Design review of an antibody Fv against a lytic transglycosylase-like protein

The target was a soluble lytic murein transglycosylase-like protein from Nitrobacteraceae, possibly a single domain of it. The site consisted mostly of loops, with a few adjoining helical residues.

Target sequence: MKRLISAVAIAAVMGTSLPAFGSDIRSIIDAAADAQGIPRALAHAVVKVESNYNCRLRGRAGERGIMQVKPATAREVGVTGNLFDCATGARAGMAYLRLAISRGGSGCAGVSLYQRGVYARPRCTAYGQKVMRAFAAMH

Starting heavy and light chains: VH: QVQLVQSGAEVKKPGASVKVSCKAFGYTFTDYFMHWVRQAPGQGLEWVGWILPEDGITNYAQKFQGRVTMTRDTSISTAYMELSRLRSDDTAVYYCAREDYDDDNTALFAYWGQGTMVTVSS VL: DIQMTQSPSSVSASVGDRVTIACRASQSINNKLNWYQQRPGKAPQLLIYAASSLQSGVPSRFSGSGSGTDFTLTINSLQPEDFATYYCQQNIGSRATFGGGTKLEIK

The predicted pose of the binder on its target:
Amino acid sequence: MKRLISAVAIAAVMGTSLPAFGSDIRSIIDAAADAQGIPRALAHAVVKVESNYNCRLRGRAGERGIMQVKPATAREVGVTGNLFDCATGARAGMAYLRLAISRGGSGCAGVSLYQRGVYARPRCTAYGQKVMRAFAAMH
Amino acid sequence: QVQLVQSGAEVKKPGASVKVSCKAFGYTFTDYFMHWVRQAPGQGLEWVGWILPEDGITNYAQKFQGRVTMTRDTSISTAYMELSRLRSDDTAVYYCAREDYDDDNTALFAYWGQGTMVTVSS
Amino acid sequence: DIQMTQSPSSVSASVGDRVTIACRASQSINNKLNWYQQRPGKAPQLLIYAASSLQSGVPSRFSGSGSGTDFTLTINSLQPEDFATYYCQQNIGSRATFGGGTKLEIK
């Protein structure tokens, strides 16, 4: 077995993260989530599913960074800059997640819009189920 | 097979610039981040920065901001690192390394160039 | 940036010994910790990735463990070819960082 992923469990115990002294990945995600009124645990669940906290992840369809945002999506939510920068990627992704949640709620159907596109009909998909499972594991 | 071949050793004076090349073989050059890592004699590994060859976007360690420029030529699958205003403590072996991922998106360096010695002396 | 602290900075051991090397991250990096081996005059080589996964071709006497902030590399039954310097690395943030290295000397 190549690896044992415990990123969800480690995120759930992140009470040891450094609060004010640096730009760590967890603090960056928390700040972006707070700015959009998104529960931190849900934000971390989406980040885990999208990139497993990899700020340099490239998706096959042009998705970039920690929340797998396409450049066009970043423009739609008014975010400019390098999507492979952890803070910029998190800011763009959280803004788009806010739109998804505003349209479909904070459960499976709304979270599924993050992958499907915020103009799609809200529907619980395998993607949304994966995120909600990761979210539950963080409690 | 994946291979990274770097340019030869350089001797420079303080204040000059150096440009090190890293030619990629055996894979699609534009699909992978290329990192630069240096090692001063008797010292540890120090990360310098990365470039994504596809569109040339970069990120540099704060220590090197304003002195390092990373570029690439996709027609010959070659990455470059240029360091300006050289000083004696820039003497080091400079490595290129390709970023790879495991199934869970762990970023790792499985392939390294052979290293390029840059000596800065008066 | 995420700081990586290795200990000890050097260790002397005999063939056949068990050696452990520690690495601490300044913040949680989950299991996203890599280990590299560097023999004198050579480029570093990937040894272990994702805290505990052995790279292809690495002998089973090498093992890694840990998660969060505290990680360990273990060499069981030390061999002469294990004389090298070992580096831990995180590469999860915007920028990669390495530990200071641990030089393993064979008595």
């Amino acid at each position: 077995m190549k690896r044992l992923i415990s990123a969800v469990a480690i995120a759930a115990v992140m009470g040891t993260s450094l609060p004010a002294f640096g730009s760590d990945i967890r603090s960056i995600i928390d700040a972006a989530a707070d700015a959009q009124g998104i529960p931190r645990a849900l934000a971390h669940a989406v980040v885990k599913v999208e990139s497993n906290y990899n700020c340099r992840l490239r998706g096959r369809a042009g998705e970039r960074g920690i929340m797998q945002v396409k450049p066009a999506t970043a423009r739609e939510v008014g975010v400019t800059g390098n999507l492979f920068d952890c803070a910029t990627g998190a800011r763009a992704g959280m803004a788009y997640l806010r739109l998804a949640i505003s349209r479909g709620g904070s459960g499976c159907a709304g979270v599924s819009l993050y992958q499907r596109g915020v103009y799609a009909r809200p529907r619980c998909t395998a993607y949304g189920q994966k995120v909600m499972r990761a979210f539950a594991a963080m409690h | 097979q994946v291979q990274l071949v770097q340019s030869g050793a350089e001797v420079k004076k303080p204040g000059a610039s150096v440009k090190v090349s890293c030619k990629a073989f055996g894979y699609t050059f534009t699909d992978y981040f290329m990192h630069w890592v240096r090692q001063a004699p008797g010292q540890g590994l120090e990360w310098v920065g990365w470039i994504l060859p596809e569109d040339g976007i970069t990120n540099y360690a704060q220590k090197f901001q304003g002195r390092v420029t990373m570029t690439r030529d996709t027609s010959i699958s070659t990455a470059y690192m240029e360091l300006s205003r050289l000083r004696s403590d820039d003497t080091a072996v400079y490595y290129c390394a390709r970023e790879d991922y495991d199934d869970d998106n762990t970023a790792l360096f499985a392939y390294w160039g052979q290293g390029t010695m840059v000596t800065v002396s008066s | 940036d995420i700081q990586m602290t290795q200990s000890p900075s050097s260790v002397s051991a005999s063939v056949g010994d068990r050696v452990t090397i520690a690495c601490r991250a300044s913040q949680s990096i989950n299991n996203k910790l890599n280990w590299y081996q560097q023999r004198p005059g050579k480029a570093p080589q990937l040894l272990i990735y994702a805290a505990s996964s052995l790279q292809s071709g690495v002998p089973s006497r090498f093992s890694g463990s840990g998660s969060g902030t505290d990680f360990t590399l273990t060499i069981n039954s030390l061999q002469p070819e294990d004389f090298a310097t070992y580096y831990c690395q995180q590469n999860i943030g915007s920028r990669a960082t390495f530990g200071g290295g641990t030089k393993l000397e064979i008595k």

All structures and binding effects described here came from computation rather than measurement. Numbering is sequential along each chain and follows no antibody scheme.

In the starting model, target R56, R58 and R64 formed salt bridges with heavy E99, E54 and D55, respectively. Heavy F33, W50, L52 and I57 gathered around target F84, while light I92 lay against target I25 and Y53. Each step mutated the parent sequence, meaning the best design up to that point.

The predicted effect of the first step, light N91D with light G93E, was negative. Both original CDR-L3 residues had hydrogen-bonded to target R56 through their backbones, and N91 had also used its side chain. Acids might seem natural partners for an arginine, but the variant could not be placed reliably on the target, and both mutations were dropped.

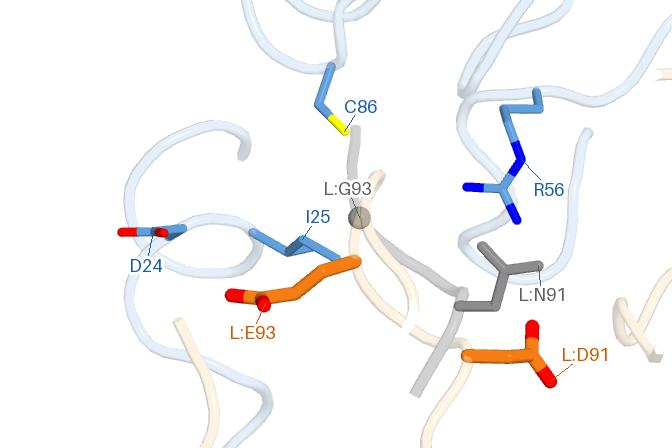
Light N91D and G93E are shown with target D24, I25, R56 and C86, with old side chains in gray, new ones in orange and target residues in blue. Here and below, any dashes link polar atoms that lie close in one sampled model; the text follows the consensus of the predictions, so the two can differ.

A variant with heavy D104S and light S28R was predicted to bind about as strongly as the parent sequence, which was retained. Serine kept the backbone hydrogen bond from heavy 104 to target N52, suggesting that this contact did not need an acid. Light R28 pressed against target R26, which the serine had only grazed, but like charges may have offset the added contact. Heavy E99 also lost its packing against target R56.

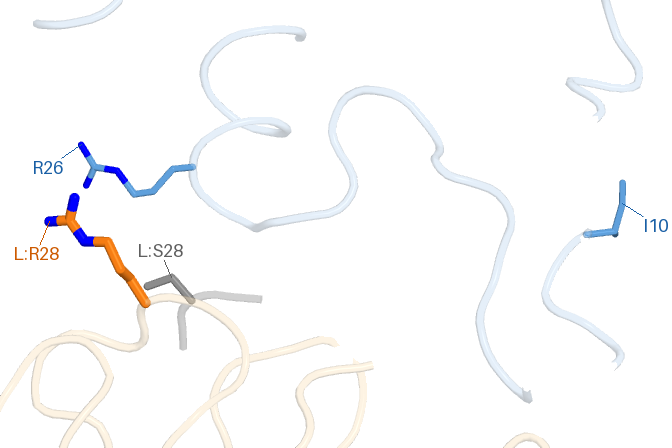
Light S28R is shown with target I10 and R26.

Heavy E54Q with light N31E destabilized the modelled complex, leaving no dependable binding geometry. Glutamine removed the CDR-H2 charge that had paired with target R58, whereas light N31 had made no steady contact. The missing salt bridge was a plausible cause, although neither mutation was tested alone.

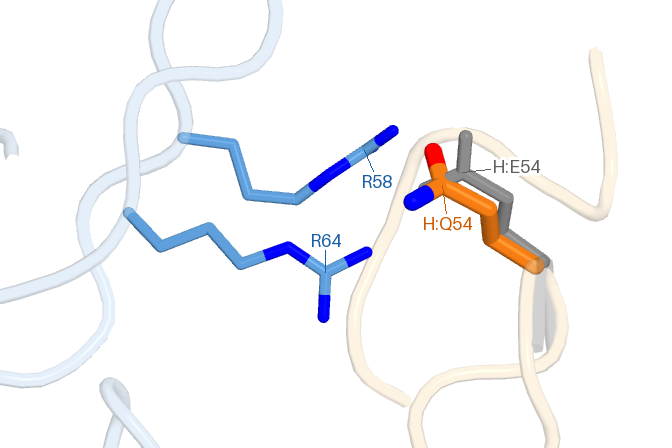
Heavy E54Q is overlaid on the parent pose beside target R58 and R64.

With heavy F33T and heavy D103P, predicted binding deteriorated, and the Fv's position became uncertain. The F33 ring had rested against target R56, R58 and F84, a span that threonine was probably too small to cover. Heavy D103 had no consistent partner, but proline could also have changed the shape of CDR-H3.

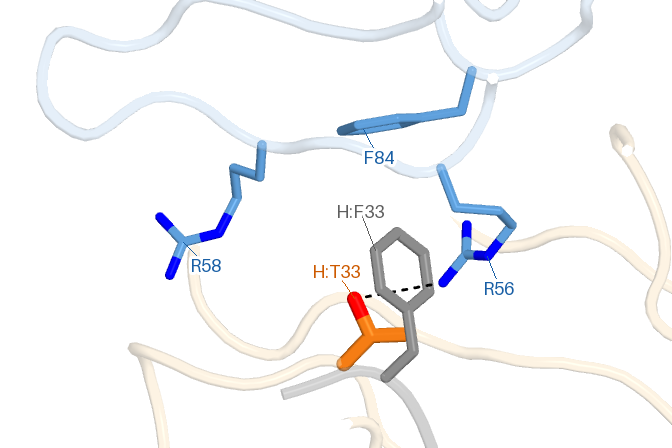
Heavy F33T is shown with target R56, R58 and F84.

In the variant carrying light N91D alone, the computed hold on the target was weaker, and no reliable arrangement emerged. This mutation was therefore harmful even without light G93E. Aspartate is about the size of asparagine but is charged and lacks its hydrogen-bond donor. The position apparently tolerated that exchange poorly, despite its contact with the positive target R56.

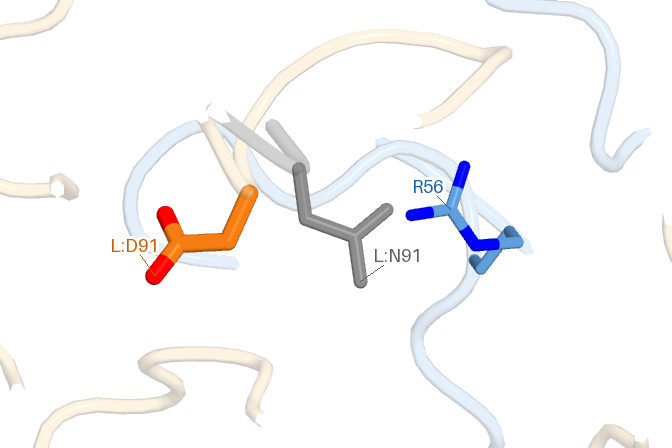
Light N91D is overlaid on the parent pose beside target R56.

Heavy D31E and heavy D102L together had a negative effect on predicted binding. D31 had bonded to target R58 through its backbone, which glutamate could in principle also do, and D102 had made no lasting contact. With no trustworthy model of the variant complex, the contacts did not explain the loss.

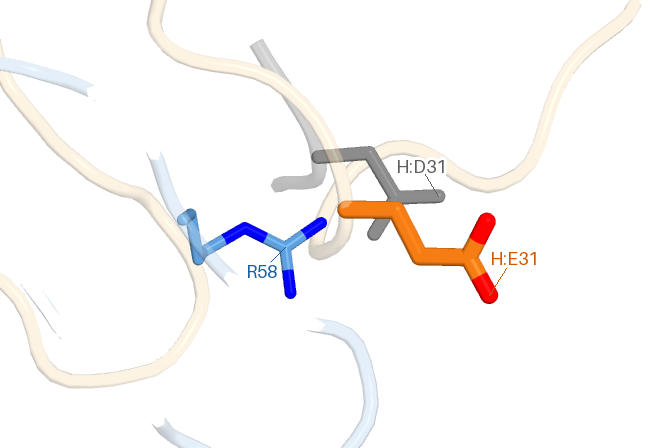
Heavy D31E is shown with target R58.

The next step combined heavy F33P with heavy D55K, giving an Fv expected to bind more weakly than the parent sequence. Proline removed the ring that had met target R56, R58 and F84, and lysine reversed the charge that had paired with target R64. Either could have accounted for the lack of a well-defined complex.

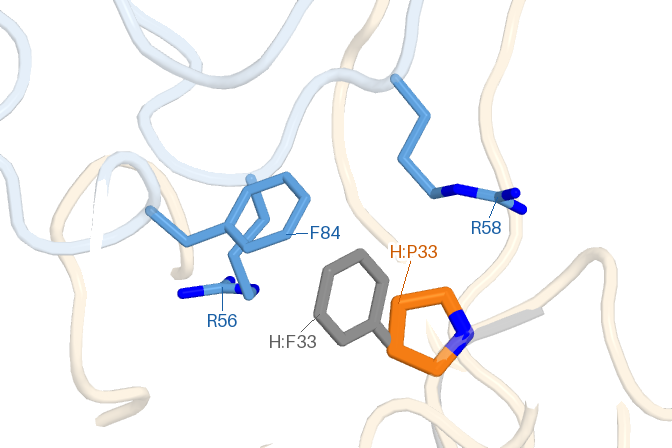
Heavy F33P is overlaid on the parent pose beside target R56, R58 and F84.

Pairing heavy D104S with light N91D destabilized the predicted complex. The original residues had hydrogen-bonded to target N52 and R56, respectively, but the variant's placement was too uncertain to follow those bonds. Light N91D was the likelier cause, since it had hurt alone and heavy D104S had appeared in a neutral pair. The starting design remained the parent sequence.

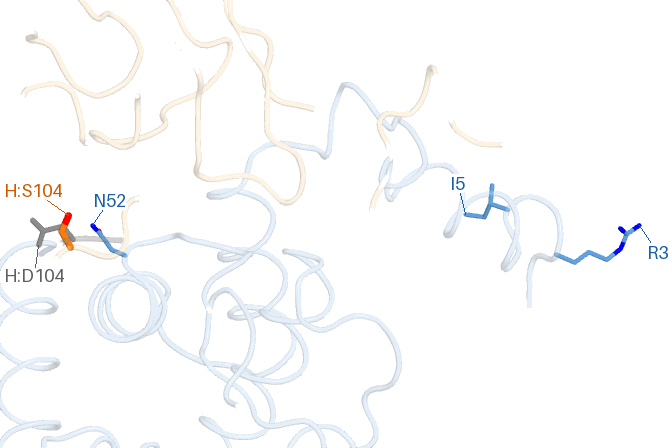
Heavy D104S is shown with target R3, I5 and N52.

With heavy M34I and light N91S, predicted binding improved greatly, and both mutations entered the parent sequence. Heavy 34 made no steady target contact before or after. Light S91 gave up the asparagine's hydrogen bonds to target R56 and only brushed that residue and N54. Elsewhere, heavy Y101 gained packing against target L57, heavy N105 met target S51, and heavy D31 exchanged its backbone bond to target R58 for a salt bridge. Heavy F33 lost its packing against R58, and light S94 lost its backbone bond to R56. The smaller serine may have let the loops settle differently, but heavy I34 could also have acted indirectly, so the gain belonged to the pair.

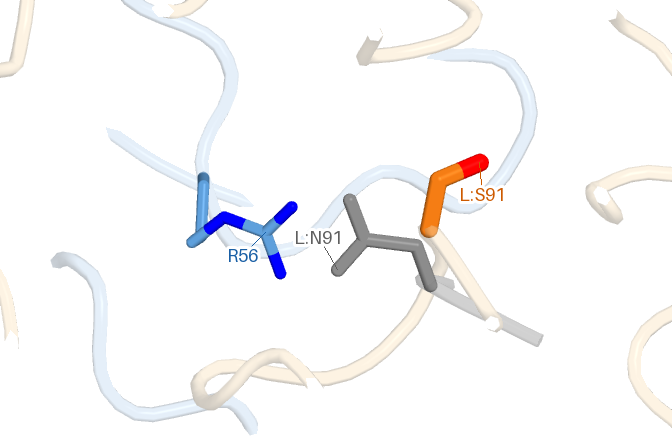
Light N91S is shown with target R56.

In the variant with heavy D31K and light N30S, the modelled hold on the target was stronger, and both were carried forward. Lysine replaced the new salt bridge to target R58 with a nearby like charge, while light S30 lost a glancing contact with target Y53. These changes did not explain the gain, though they suggested that this salt bridge was dispensable.

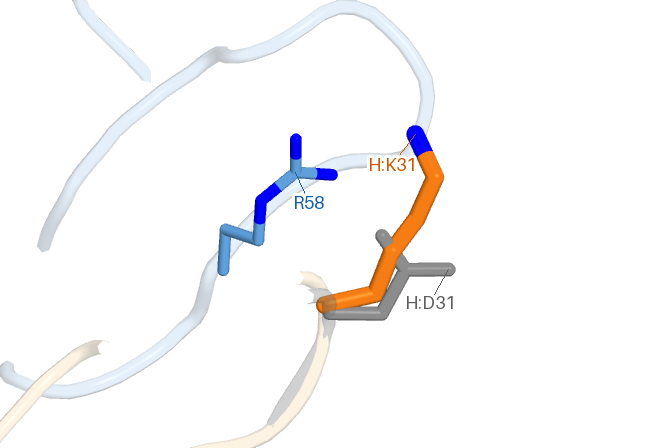
Heavy D31K is shown with target R58.

The effect of heavy E99V on computed binding was strongly negative. Valine could not replace the glutamate's salt bridge to target R56, and no convincing complex remained. As a single mutation, it gave direct reason to think that this CDR-H3 acid anchored the interface.

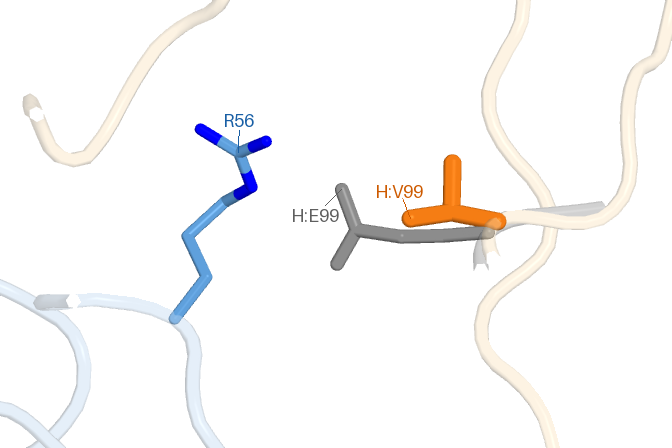
Heavy E99V is overlaid on the parent pose beside target R56.

An Fv carrying heavy F33N and light R95N was predicted to bind far more weakly than the parent sequence, with no settled orientation. Heavy F33 had still been lying against target F84, and a small polar amide was probably a poor substitute for that aromatic contact. Light R95 had only skimmed target R56, but a role in supporting the loops could not be excluded.

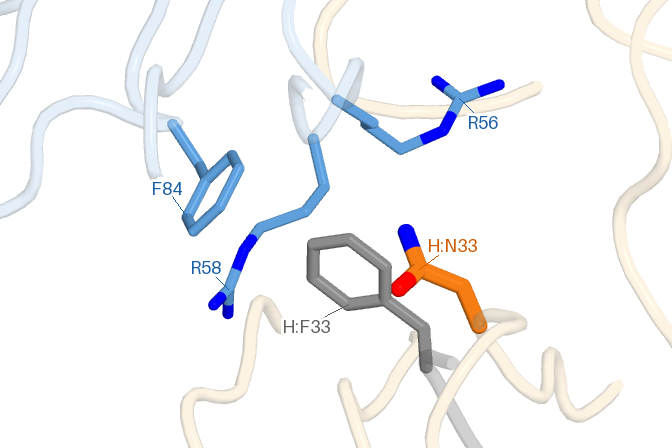
Heavy F33N is shown with target R56, R58 and F84.

Heavy F33L with heavy Y101D greatly destabilized the modelled complex and left its geometry unresolved. Y101 had hydrogen-bonded to the backbone of target R56 and R58 and covered L57, contacts that the much shorter aspartate was unlikely to reproduce. Leucine kept heavy 33 hydrophobic but removed the ring beside target F84. The two effects could not be separated, and neither mutation was kept.

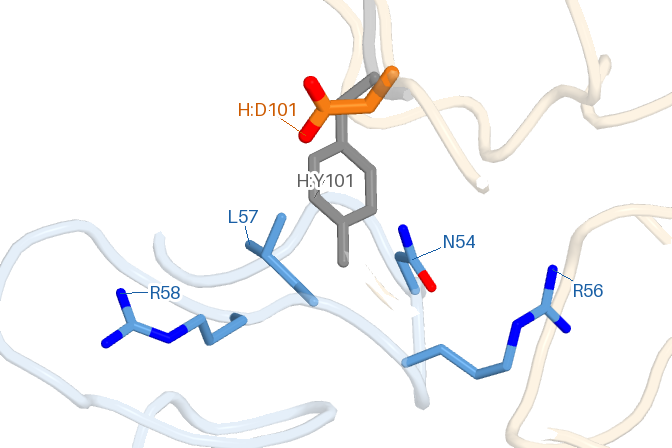
Heavy Y101D is overlaid on the parent pose beside target N54, R56, L57 and R58.

With light K32H, predicted binding improved over the parent sequence, and the mutation was kept. Lysine had simply rested against target N52. Histidine preserved that contact, added a hydrogen bond to the N52 backbone and also packed against target N54. Its compact polar ring seemed to suit these asparagines well enough to outweigh the loss of packing between heavy N105 and target S51.

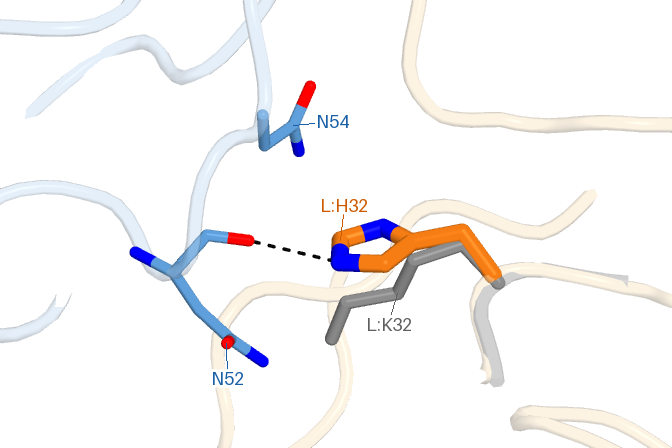
Light K32H is shown with target N52 and N54.

That step produced the best design, predicted to bind far better than the start and modelled with a confident interface. It carried heavy D31K and M34I together with light N30S, K32H and N91S.

Final sequence: VH: QVQLVQSGAEVKKPGASVKVSCKAFGYTFTKYFIHWVRQAPGQGLEWVGWILPEDGITNYAQKFQGRVTMTRDTSISTAYMELSRLRSDDTAVYYCAREDYDDDNTALFAYWGQGTMVTVSS VL: DIQMTQSPSSVSASVGDRVTIACRASQSISNHLNWYQQRPGKAPQLLIYAASSLQSGVPSRFSGSGSGTDFTLTINSLQPEDFATYYCQQSIGSRATFGGGTKLEIK

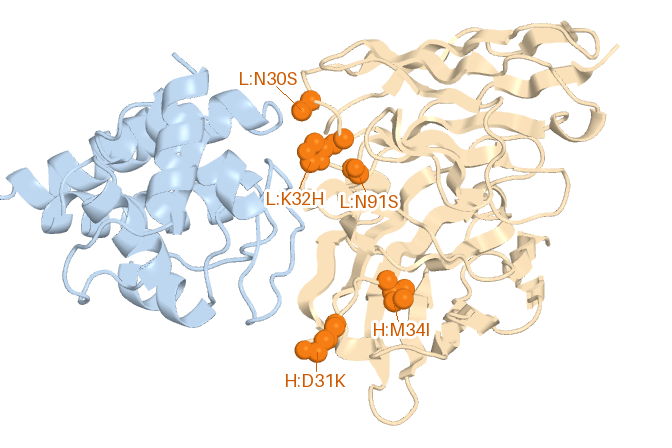
The whole final complex is shown with the target in pale blue, the binder in pale orange and the side chains that differ from the start as orange spheres.

Overall, the predictions favored acids at particular positions facing the target's arginines: most clearly heavy E99 against R56 and, on the evidence of paired mutations, heavy E54 against R58 and R64 and heavy D55 against R64. They favored keeping aromatic heavy F33 beside target F84, along with the untested hydrophobic heavy W50, L52 and I57, and keeping heavy Y101 along target R56 to R58. On the light chain they favored histidine at 32 against target N52 and N54, and a small neutral serine at 91, tested only alongside heavy I34. Light Q27, I92, G93 and S94 and heavy D104 and N105 extended the interface, largely through hydrogen bonds involving backbone atoms.

The predictions disfavored aspartate at light 91, valine in place of heavy E99, and every variant that replaced heavy F33, although each of those carried a second mutation. Negative charge near an arginine was not a sufficient guide, since the best design had lysine at heavy 31 close to target R58. The favored pattern was a few well-placed salt bridges, preserved aromatic packing and compact polar side chains at light 32 and 91.